Antibody substitutions against a Tissierellia DUF1292 protein

The target was a DUF1292 domain-containing protein from Tissierellia, possibly a single domain of it. The site on this acidic protein spanned several strands, their connecting loops and a helical stretch. The binder was an antibody Fv, numbered here sequentially along each chain. All structures and effects were computed from models of the interface, and none was measured.

Target sequence: MPEKHIFYDALGNEIEFVVKAKFNFDDQEYVALLPAKEIDALTYILKIEMNDDGEEVLVHVDDEELEEATDIYEEIIKNHLQ

Starting design: VH: QVQLQESGPGLVKPSETLSLTCTVSGGSTKYQLFVWGWIRQPPGKGLEWIGSIYQGGSTYYNPSLKSRVTISVDTSKNQFSLKMNSMTAADTAVYYCARGYYLFRSSSEYLLSFYLHYWGQGTLVTVSS VL: QSALTQPPSVSGAPGQRVAISCTGSSANIGAGNGVHWYQQLPRTAPKLLIYGNSRRPSGVPDRFSGSQSGTSASLVITGLQPEDEADYFCQSFDSSLKAHVFGTGTKVTVL

The two are predicted to dock like this:
């Protein structure tokens, strides 16, 4: 079964994501997430960082960094059946 | 680069409905999770979050304004809009549209919050007879 | 009453250090909801300065730094420059109000 994560937004609404991939590039860790309950949902790539309290947070990947992360993710997906 | 521009009337009569549109241009959105927001600032005063809409269509409103606010998206025109009914003089402000991003705690059931990275220039809306 | 309180003004001479406090509660900063900071130059839109307590977006000088402890946050400007004269606002989410909230704002004056 695919790995699923459920987040609650700050208003208490459930946001369910499927983890499509976790991968590393240039000492940064990334996760690809797909909203589980949305028709025509898009995959989102976020990076995993540590905050000052030692908790993992998922943060926005800006455009330049995202281009490289995107290439890696798409290669992973293409190689899934091999 | 993402650019945002507010448009709409600068003068609204008391009790009428404000309608503003934010036109978005530039920037790639592939694989990016973001939120659109409306924020206002009365002249010489602080900032107030009006509401936001994330790209999946879910809307979130400031509870103090929720009864009279609607935010919507028209993806075919790269626009998102604000409607606020029952305007009063207290609603006179500069209105900003903005694009923002969330921080998620991966081990937590709550978002950290969103921050607003790209802002429009702002448009002054005066409520006067 | 604002959920995030800031001093109305702070001042410093060029080259000095100033600190701006953002005082919240267990429902916002104390809940770990993250603190963001905006600079607003006169007659302009706010500009993101710090996000997620201490992260600087590209293009923001490293003389700006942010921190969070308990229910409060702080923005520190070192090496104060004349162009830093602006209004500064903190922002977080308040779980009790169920609203994104901005601080009361602080005017920084460069002497």
């Amino acid at each position: 079964m695919p790995e699923k994560h459920i987040f609650y937004d700050a208003l208490g609404n459930e946001i369910e994501f499927v983890v499509k991939a976790k991968f590393n590039f240039d000492d940064q860790e990334y996760v690809a997430l797909l909203p589980a309950k949305e028709i025509d949902a898009l995959t989102y790539i976020l990076k995993i960082e540590m905050n000052d309290d030692g908790e993992e947070v998922l943060v926005h990947v800006d455009d330049e960094e995202l281009e490289e992360a995107t290439d890696i993710y798409e290669e992973i997906i293409k190689n899934h059946l091999q | 680069q993402v650019q945002l521009q507010e448009s709409g009337p600068g003068l609204v009569k008391p009790s009428e409905t404000l309608s503003l549109t934010c036109t978005v241009s530039g920037g790639s959105t592939k694989y990016q999770l973001f939120v659109w927001g409306w924020i206002r600032q009365p002249p010489g005063k602080g900032l107030e979050w009006i509401g936001s809409i994330y790209q999946g269509g879910s809307t979130y409103y400031n509870p103090s304004l929720k009864s009279r606010v609607t935010i919507s998206v028209d993806t075919s025109k790269n626009q998102f809009s604000l409607k606020m009914n029952s305007m009063t003089a207290a609603d006179t402000a500069v209105y900003y549209c903005a694009r923002g991003y969330y921080l998620f705690r991966s081990s937590s059931e709550y978002l950290l919050s969103f921050y607003l990275h790209y802002w429009g220039q702002g448009t002054l809306v005066t409520v006067s007879s | 009453q604002s959920a995030l309180t800031q001093p109305p003004s702070v001042s410093g001479a060029p080259g000095q250090r100033v600190a701006i406090s953002c005082t919240g509660s267990s429902a916002n900063i104390g809940a770990g909801n993250g603190v963001h900071w905006y600079q607003q130059l006169p007659r302009t839109a706010p500009k993101l300065l710090i996000y997620g307590n201490s992260r600087r977006p590209s293009g923001v000088p490293d003389r700006f730094s942010g921190s969070q402890s308990g229910t409060s946050a702080s923005l520190v400007i070192t090496g104060l420059q004349p162009e830093d004269e602006a209004d500064y606002f903190c922002q977080s989410f308040d779980s009790s109000l169920k609203a994104h909230v901005f601080g009361t704002g602080t005017k920084v004056t460069v002497l």

The first candidate was heavy-chain Ser106Leu, in CDR-H3. The serine lay against target Glu56 and Leu58 and hydrogen-bonded to Glu56 through both backbone and side chain. Per the model, the substitution probably boosted affinity, and it became the working design. Leucine kept the backbone bond and both packing partners. A larger nonpolar group beside target Leu58 was likely worth more than the hydroxyl's bond.

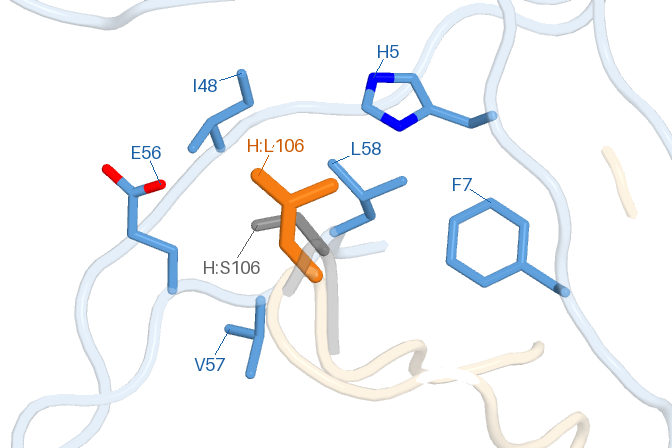
Heavy-chain Ser106Leu near target Phe7, Glu56 and Leu58, with the old side chain gray, the new one orange and target residues blue. Throughout, dashed lines are the polar contacts of just the one model drawn; the description keeps to bonds found in a majority of the models.

Heavy-chain Ser28Asp changed a CDR-H1 residue that only grazed target Asp63. It left the predicted interaction about as it was and was set aside. The aspartate found no lasting partner, suggesting that this position lay too far out to matter.

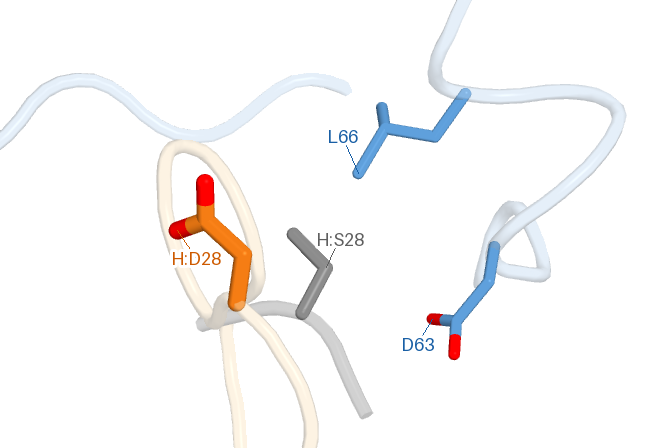
Heavy-chain Ser28Asp with target Asp63 and Leu66.

Heavy-chain Tyr115Arg replaced a CDR-H3 tyrosine in marginal contact with target His60. Modelled affinity appeared far lower than that of the working design, and the candidate was dropped. It could not be placed on the target with confidence, so the cause remained uncertain. The tyrosine may have supported the shape of its own loop.

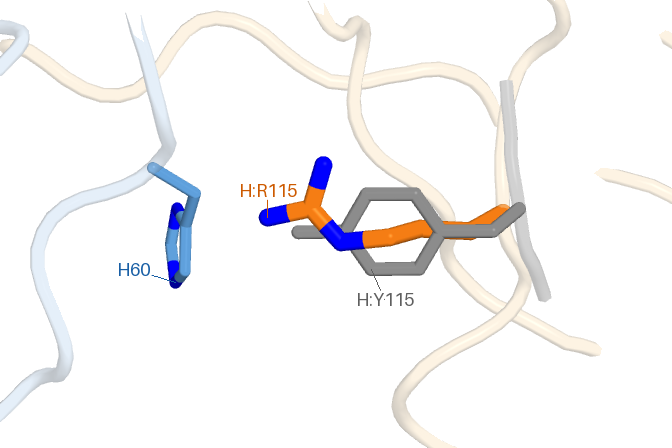
Heavy-chain Tyr115Arg with target His60.

Heavy-chain Glu109Gln removed a charge from CDR-H3, where the glutamate rested on target Tyr8 and shared a backbone hydrogen bond with it. The complex was predicted to hold about as tightly as before, and glutamate stayed. Glutamine lost the packing but kept the backbone bond, which was probably the more important contact.

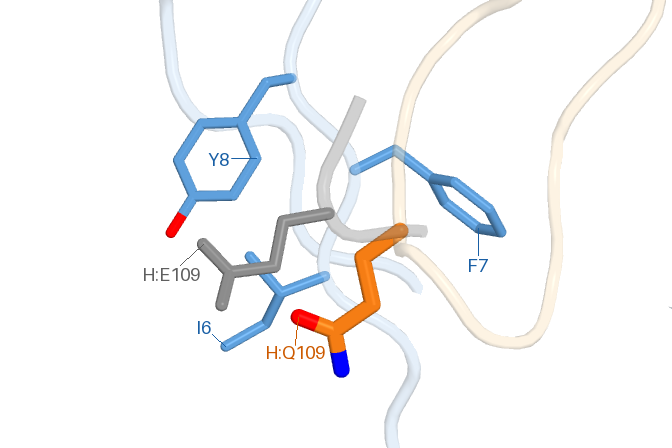
Heavy-chain Glu109Gln beside target Ile6, Phe7 and Tyr8.

Heavy-chain Leu103Arg altered a CDR-H3 residue lying against target Val57 and Val59. In the model it probably lowered affinity, and it was not kept. Arginine reached the same valines, while light-chain Arg55 lost a hydrogen bond to target Asn51. A charge likely suited this nonpolar patch poorly, even on an acidic target.

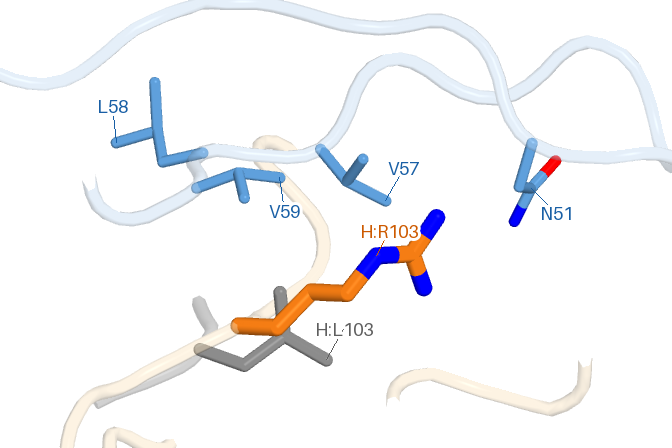
Heavy-chain Leu103Arg with target Asn51, Val57 and Val59.

Heavy-chain Lys30Tyr replaced the CDR-H1 lysine that formed a salt bridge with target Glu74. Its computed effect on the interaction was negligible, so lysine was retained. Tyrosine merely brushed target Leu66. The salt bridge apparently contributed little, as is common for charge pairs exposed to water.

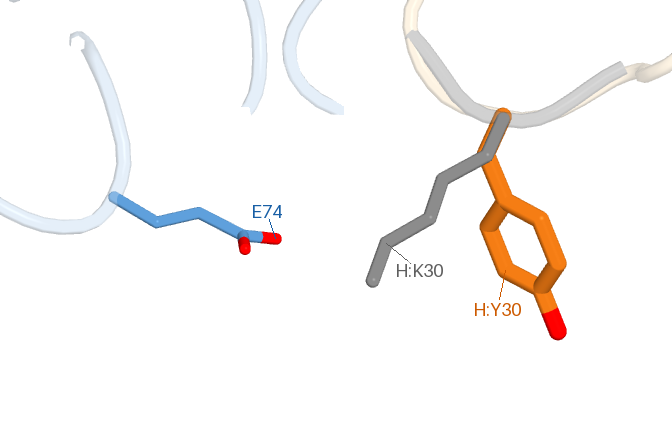
Heavy-chain Lys30Tyr with target Glu74.

The next candidate was heavy-chain Tyr102Phe/Phe104Ile, both in CDR-H3. Tyr102 skimmed target Leu58 and His60, while Phe104 nestled against target Phe7, Leu46 and Leu58 and made a backbone bond to Leu58. Predicted affinity was higher, and the pair entered the working design.

Phe102 remained peripheral, and Ile104 kept the earlier contacts except Leu46. Heavy-chain Tyr115 gained hydrogen bonds to target His60 and heavy-chain Leu112 reached target Ala10, although heavy-chain Leu103 left its valines. The loop may have settled into a better fit, but neither substitution was tested alone, so neither could take the credit.

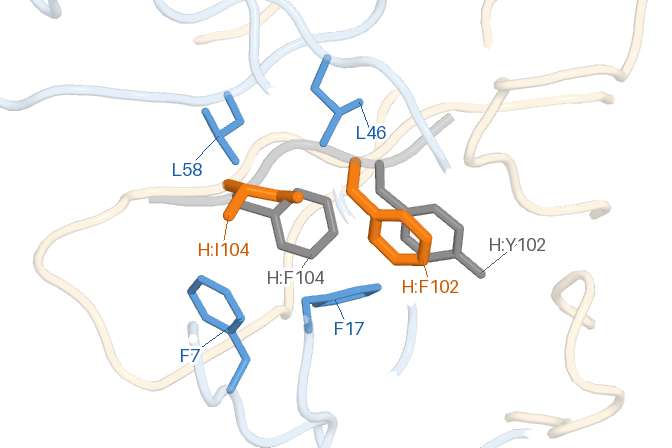
Heavy-chain Tyr102Phe/Phe104Ile with target Phe7, Leu46 and Leu58.

Heavy-chain Gly56Ile/Tyr110Asn combined changes in two loops. The CDR-H2 glycine scarcely reached target Glu38, and the CDR-H3 tyrosine leaned on target Tyr8. The modelled complex bound about as tightly as the working design, which was left unchanged. Ile56 met target Ile15, Phe17 and Tyr44, whereas Asn110 nearly lost Tyr8, and some contacts with target Val59 and His60 disappeared. Gains and losses may have cancelled.

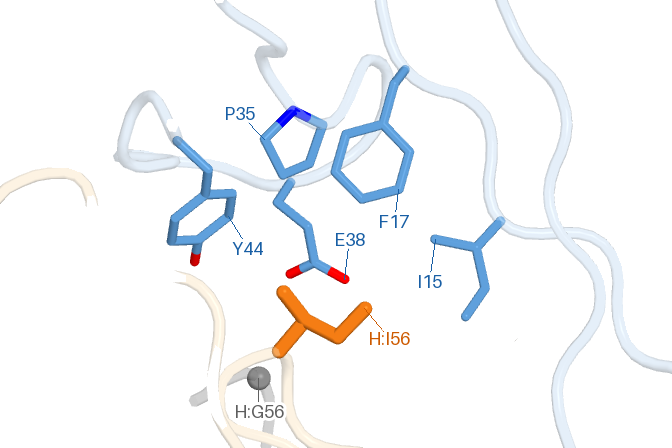
Heavy-chain Gly56Ile with target Ile15, Phe17, Glu38 and Tyr44.

Heavy-chain Tyr110Asn was then tried alone, again replacing the ring that lay on target Tyr8. Per the model, it probably did not alter affinity, and it was not adopted. Asparagine only grazed target Phe7 and Tyr8, so the aromatic contact seemed dispensable in this design.

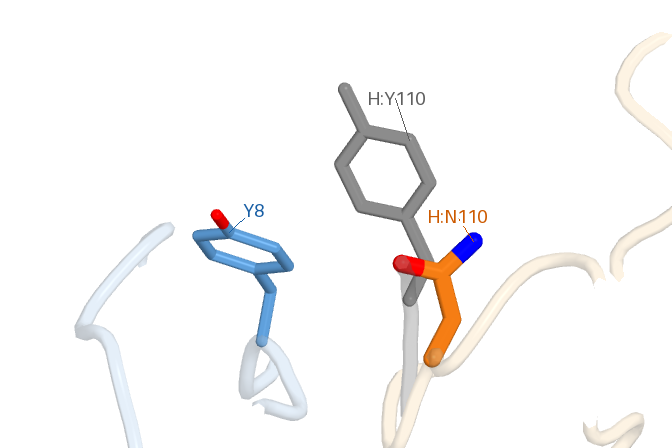
Heavy-chain Tyr110Asn with target Tyr8.

Heavy-chain Tyr60Ile changed a CDR-H2 residue resting on target Leu11. The predicted interaction was essentially unaffected, and tyrosine stayed. Isoleucine touched target Ala10 and Leu11, and heavy-chain Tyr54 gained contacts, but heavy-chain Tyr115 lost its hold on target His60. Either side chain seemed able to cover this nonpolar target loop.

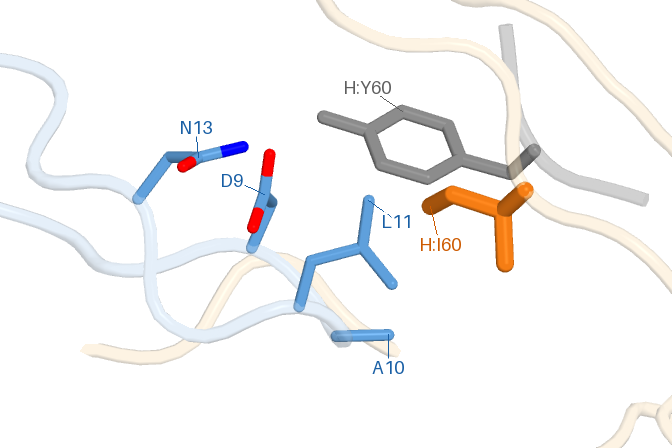
Heavy-chain Tyr60Ile with target Asp9, Ala10 and Leu11.

Heavy-chain His117Arg replaced a CDR-H3 histidine lying against target His60. Computed affinity looked about the same, and the substitution was passed over. Arginine made no stable contact. Heavy-chain Tyr115 again let go of target His60 while heavy-chain Gln32 moved against it, which suggested that contacts here could be traded at little cost.

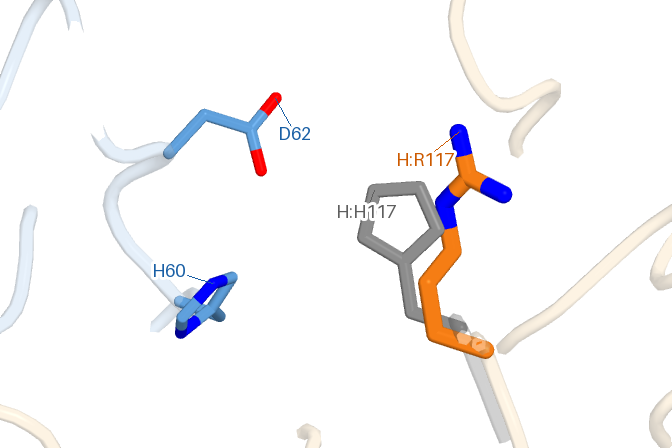
Heavy-chain His117Arg with target His60 and Asp62.

Heavy-chain Gly56Ile was next tried by itself, at the glycine that hardly touched target Glu38. The complex was predicted to bind more tightly, and this became the working design. Isoleucine again settled against target Ile15, Phe17 and Tyr44, probably covering a hydrophobic patch that glycine had left open. The contacts did not clearly explain why the benefit had vanished alongside Tyr110Asn, which was neutral alone.

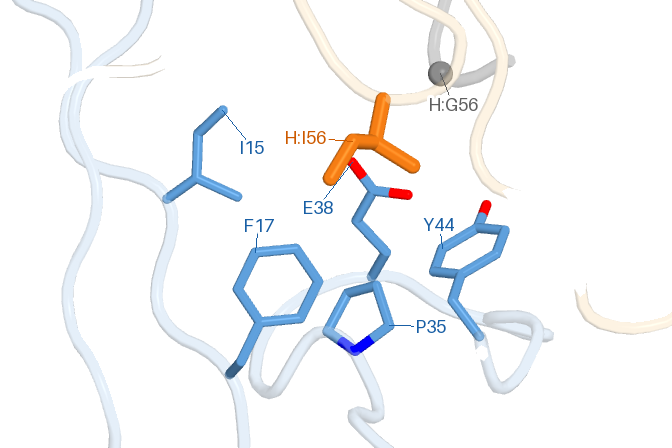
Heavy-chain Gly56Ile with target Ile15, Phe17, Pro35 and Tyr44.

Heavy-chain Tyr115Arg was repeated in the updated design, where the tyrosine packed against target His60 and hydrogen-bonded to its side chain and backbone. In the model it lowered affinity sharply, and it was discarded. Arginine barely reached His60, light-chain Tyr51 lost target Val59 and His60, and heavy-chain Leu112 lost target Ala10. Other candidates had shed the His60 bonds harmlessly, so both Tyr115Arg results pointed more toward a structural role for the ring, or a poor fit for arginine.

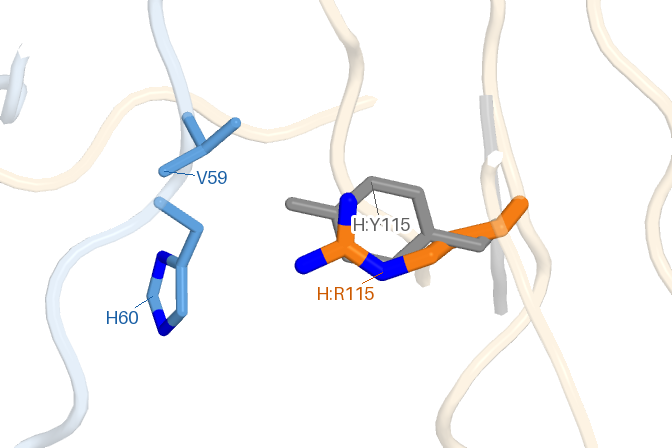
Heavy-chain Tyr115Arg with target Val59 and His60.

Heavy-chain Thr59Ser/Arg105Lys made two conservative changes. The CDR-H2 threonine brushed target Leu11, and the CDR-H3 arginine formed a salt bridge with target Glu55. The pair left the modelled interaction much as it was and was not carried forward. Serine stayed marginal, and lysine lay against Glu55 without the salt bridge, hinting that this charge pair was also dispensable.

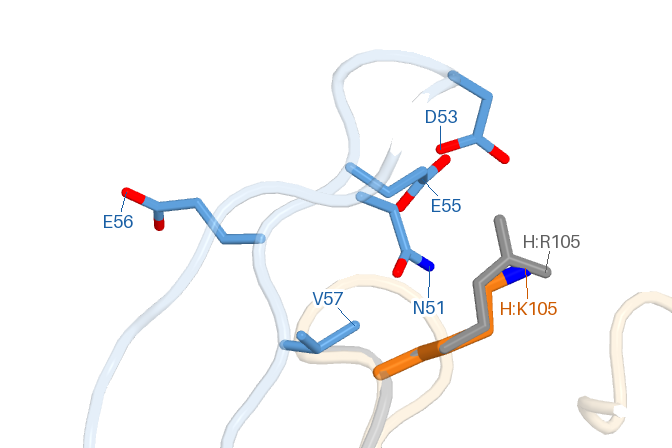
Heavy-chain Arg105Lys with target Asp53, Glu55 and Glu56.

Heavy-chain Leu106Ser restored the starting residue where leucine now contacted target Phe7, Glu56 and Leu58. Predicted affinity was lower, so leucine stayed. Serine hydrogen-bonded to Glu56 but lost Phe7 and Leu58, and heavy-chain Tyr115 released target His60. Both directions of this exchange suggested that nonpolar bulk served better here than an extra hydrogen bond.

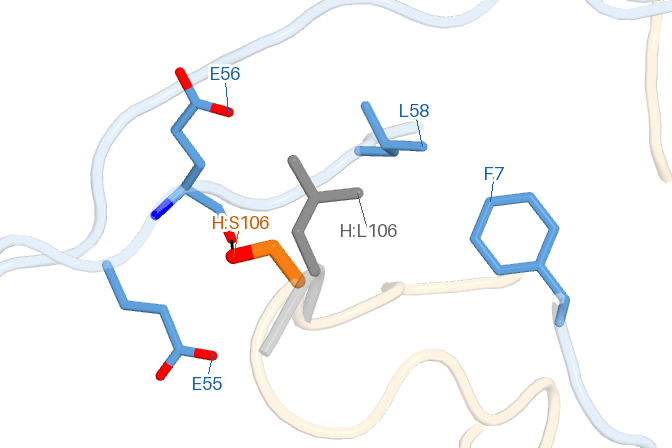
Heavy-chain Leu106Ser with target Phe7, Glu56 and Leu58.

Heavy-chain Tyr31Leu changed a CDR-H1 residue that packed against target Thr43, Ile45, Thr70, Tyr73 and Glu74, with hydrogen bonds to Glu74 and the Ile45 backbone. The modelled complex bound less tightly, and the candidate was dropped. Leucine kept the backbone bond but packed only against target Leu66 and Thr70, and heavy-chain Lys30 lost its salt bridge. Leucine probably lacked the reach to span strand and helix, and it had no hydroxyl for Glu74.

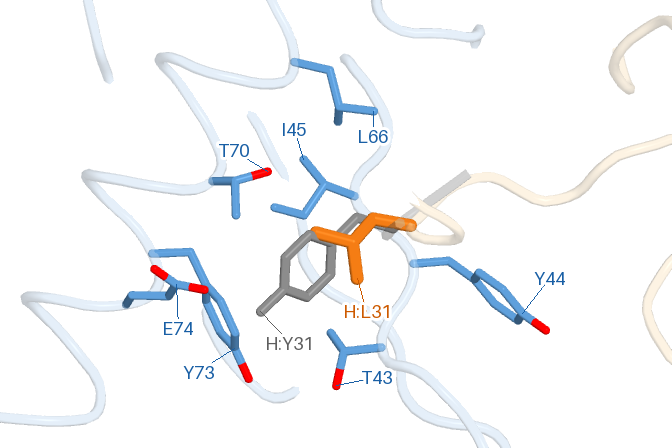
Heavy-chain Tyr31Leu with target Ile45, Leu66, Thr70, Tyr73 and Glu74.

Heavy-chain Gln55Asn/Ile56Leu altered CDR-H2 neighbors that both touched target Tyr44, with Ile56 also meeting target Ile15 and Phe17. Per the model, the pair probably left affinity unchanged, and it was not kept. Asn55 stayed on Tyr44, while Leu56 exchanged Ile15 for target Pro35. The patch seemed to accept either branched hydrophobic side chain.

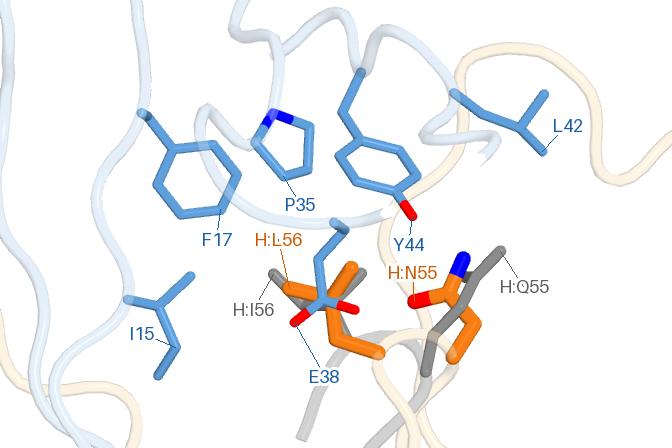
Heavy-chain Gln55Asn/Ile56Leu with target Ile15, Phe17, Pro35 and Tyr44.

The best design overall carried heavy-chain Gly56Ile/Tyr102Phe/Phe104Ile/Ser106Leu, with the light chain unchanged. Its interface was modelled with confidence, and it was predicted to bind far better than the starting design.

Final design: VH: QVQLQESGPGLVKPSETLSLTCTVSGGSTKYQLFVWGWIRQPPGKGLEWIGSIYQIGSTYYNPSLKSRVTISVDTSKNQFSLKMNSMTAADTAVYYCARGYFLIRLSSEYLLSFYLHYWGQGTLVTVSS VL: QSALTQPPSVSGAPGQRVAISCTGSSANIGAGNGVHWYQQLPRTAPKLLIYGNSRRPSGVPDRFSGSQSGTSASLVITGLQPEDEADYFCQSFDSSLKAHVFGTGTKVTVL

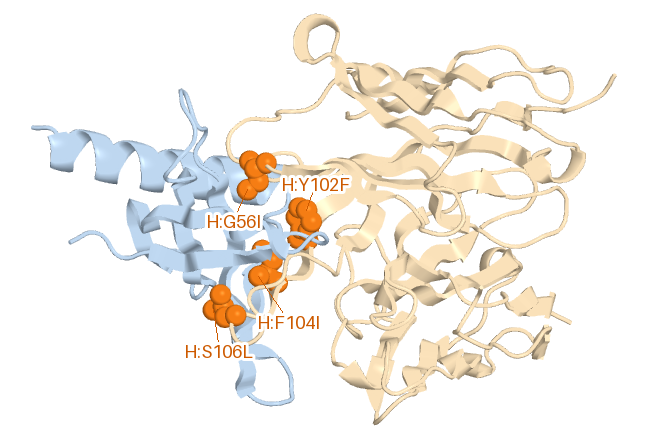
The final complex, with the target pale blue, the binder pale orange and side chains that differ from the start shown as orange spheres.

For this target, the predictions favored hydrophobic cover of the strands. Heavy-chain Leu106 and Ile104 lay over target Phe7 and Leu58, with Ile104 supported only together with Phe102. Heavy-chain position 56 suited isoleucine, and probably leucine, against target Phe17 and Tyr44. Backbone hydrogen bonds from CDR-H3 to target Tyr8, Glu56 and Leu58 framed this packing. The models also favored keeping tyrosine at heavy-chain 31, between target strand and helix, and at heavy-chain 115, beside target His60.

Heavy-chain positions 28, 30, 60, 109, 110 and 117 tolerated the substitutions tried, and the salt bridges tested seemed to add little. The predictions argued against arginine at heavy-chain 103 or 115, serine at 106, leucine at 31 and leaving 56 without a side chain. Despite the target's acidity, none of the added positive charges improved predicted binding.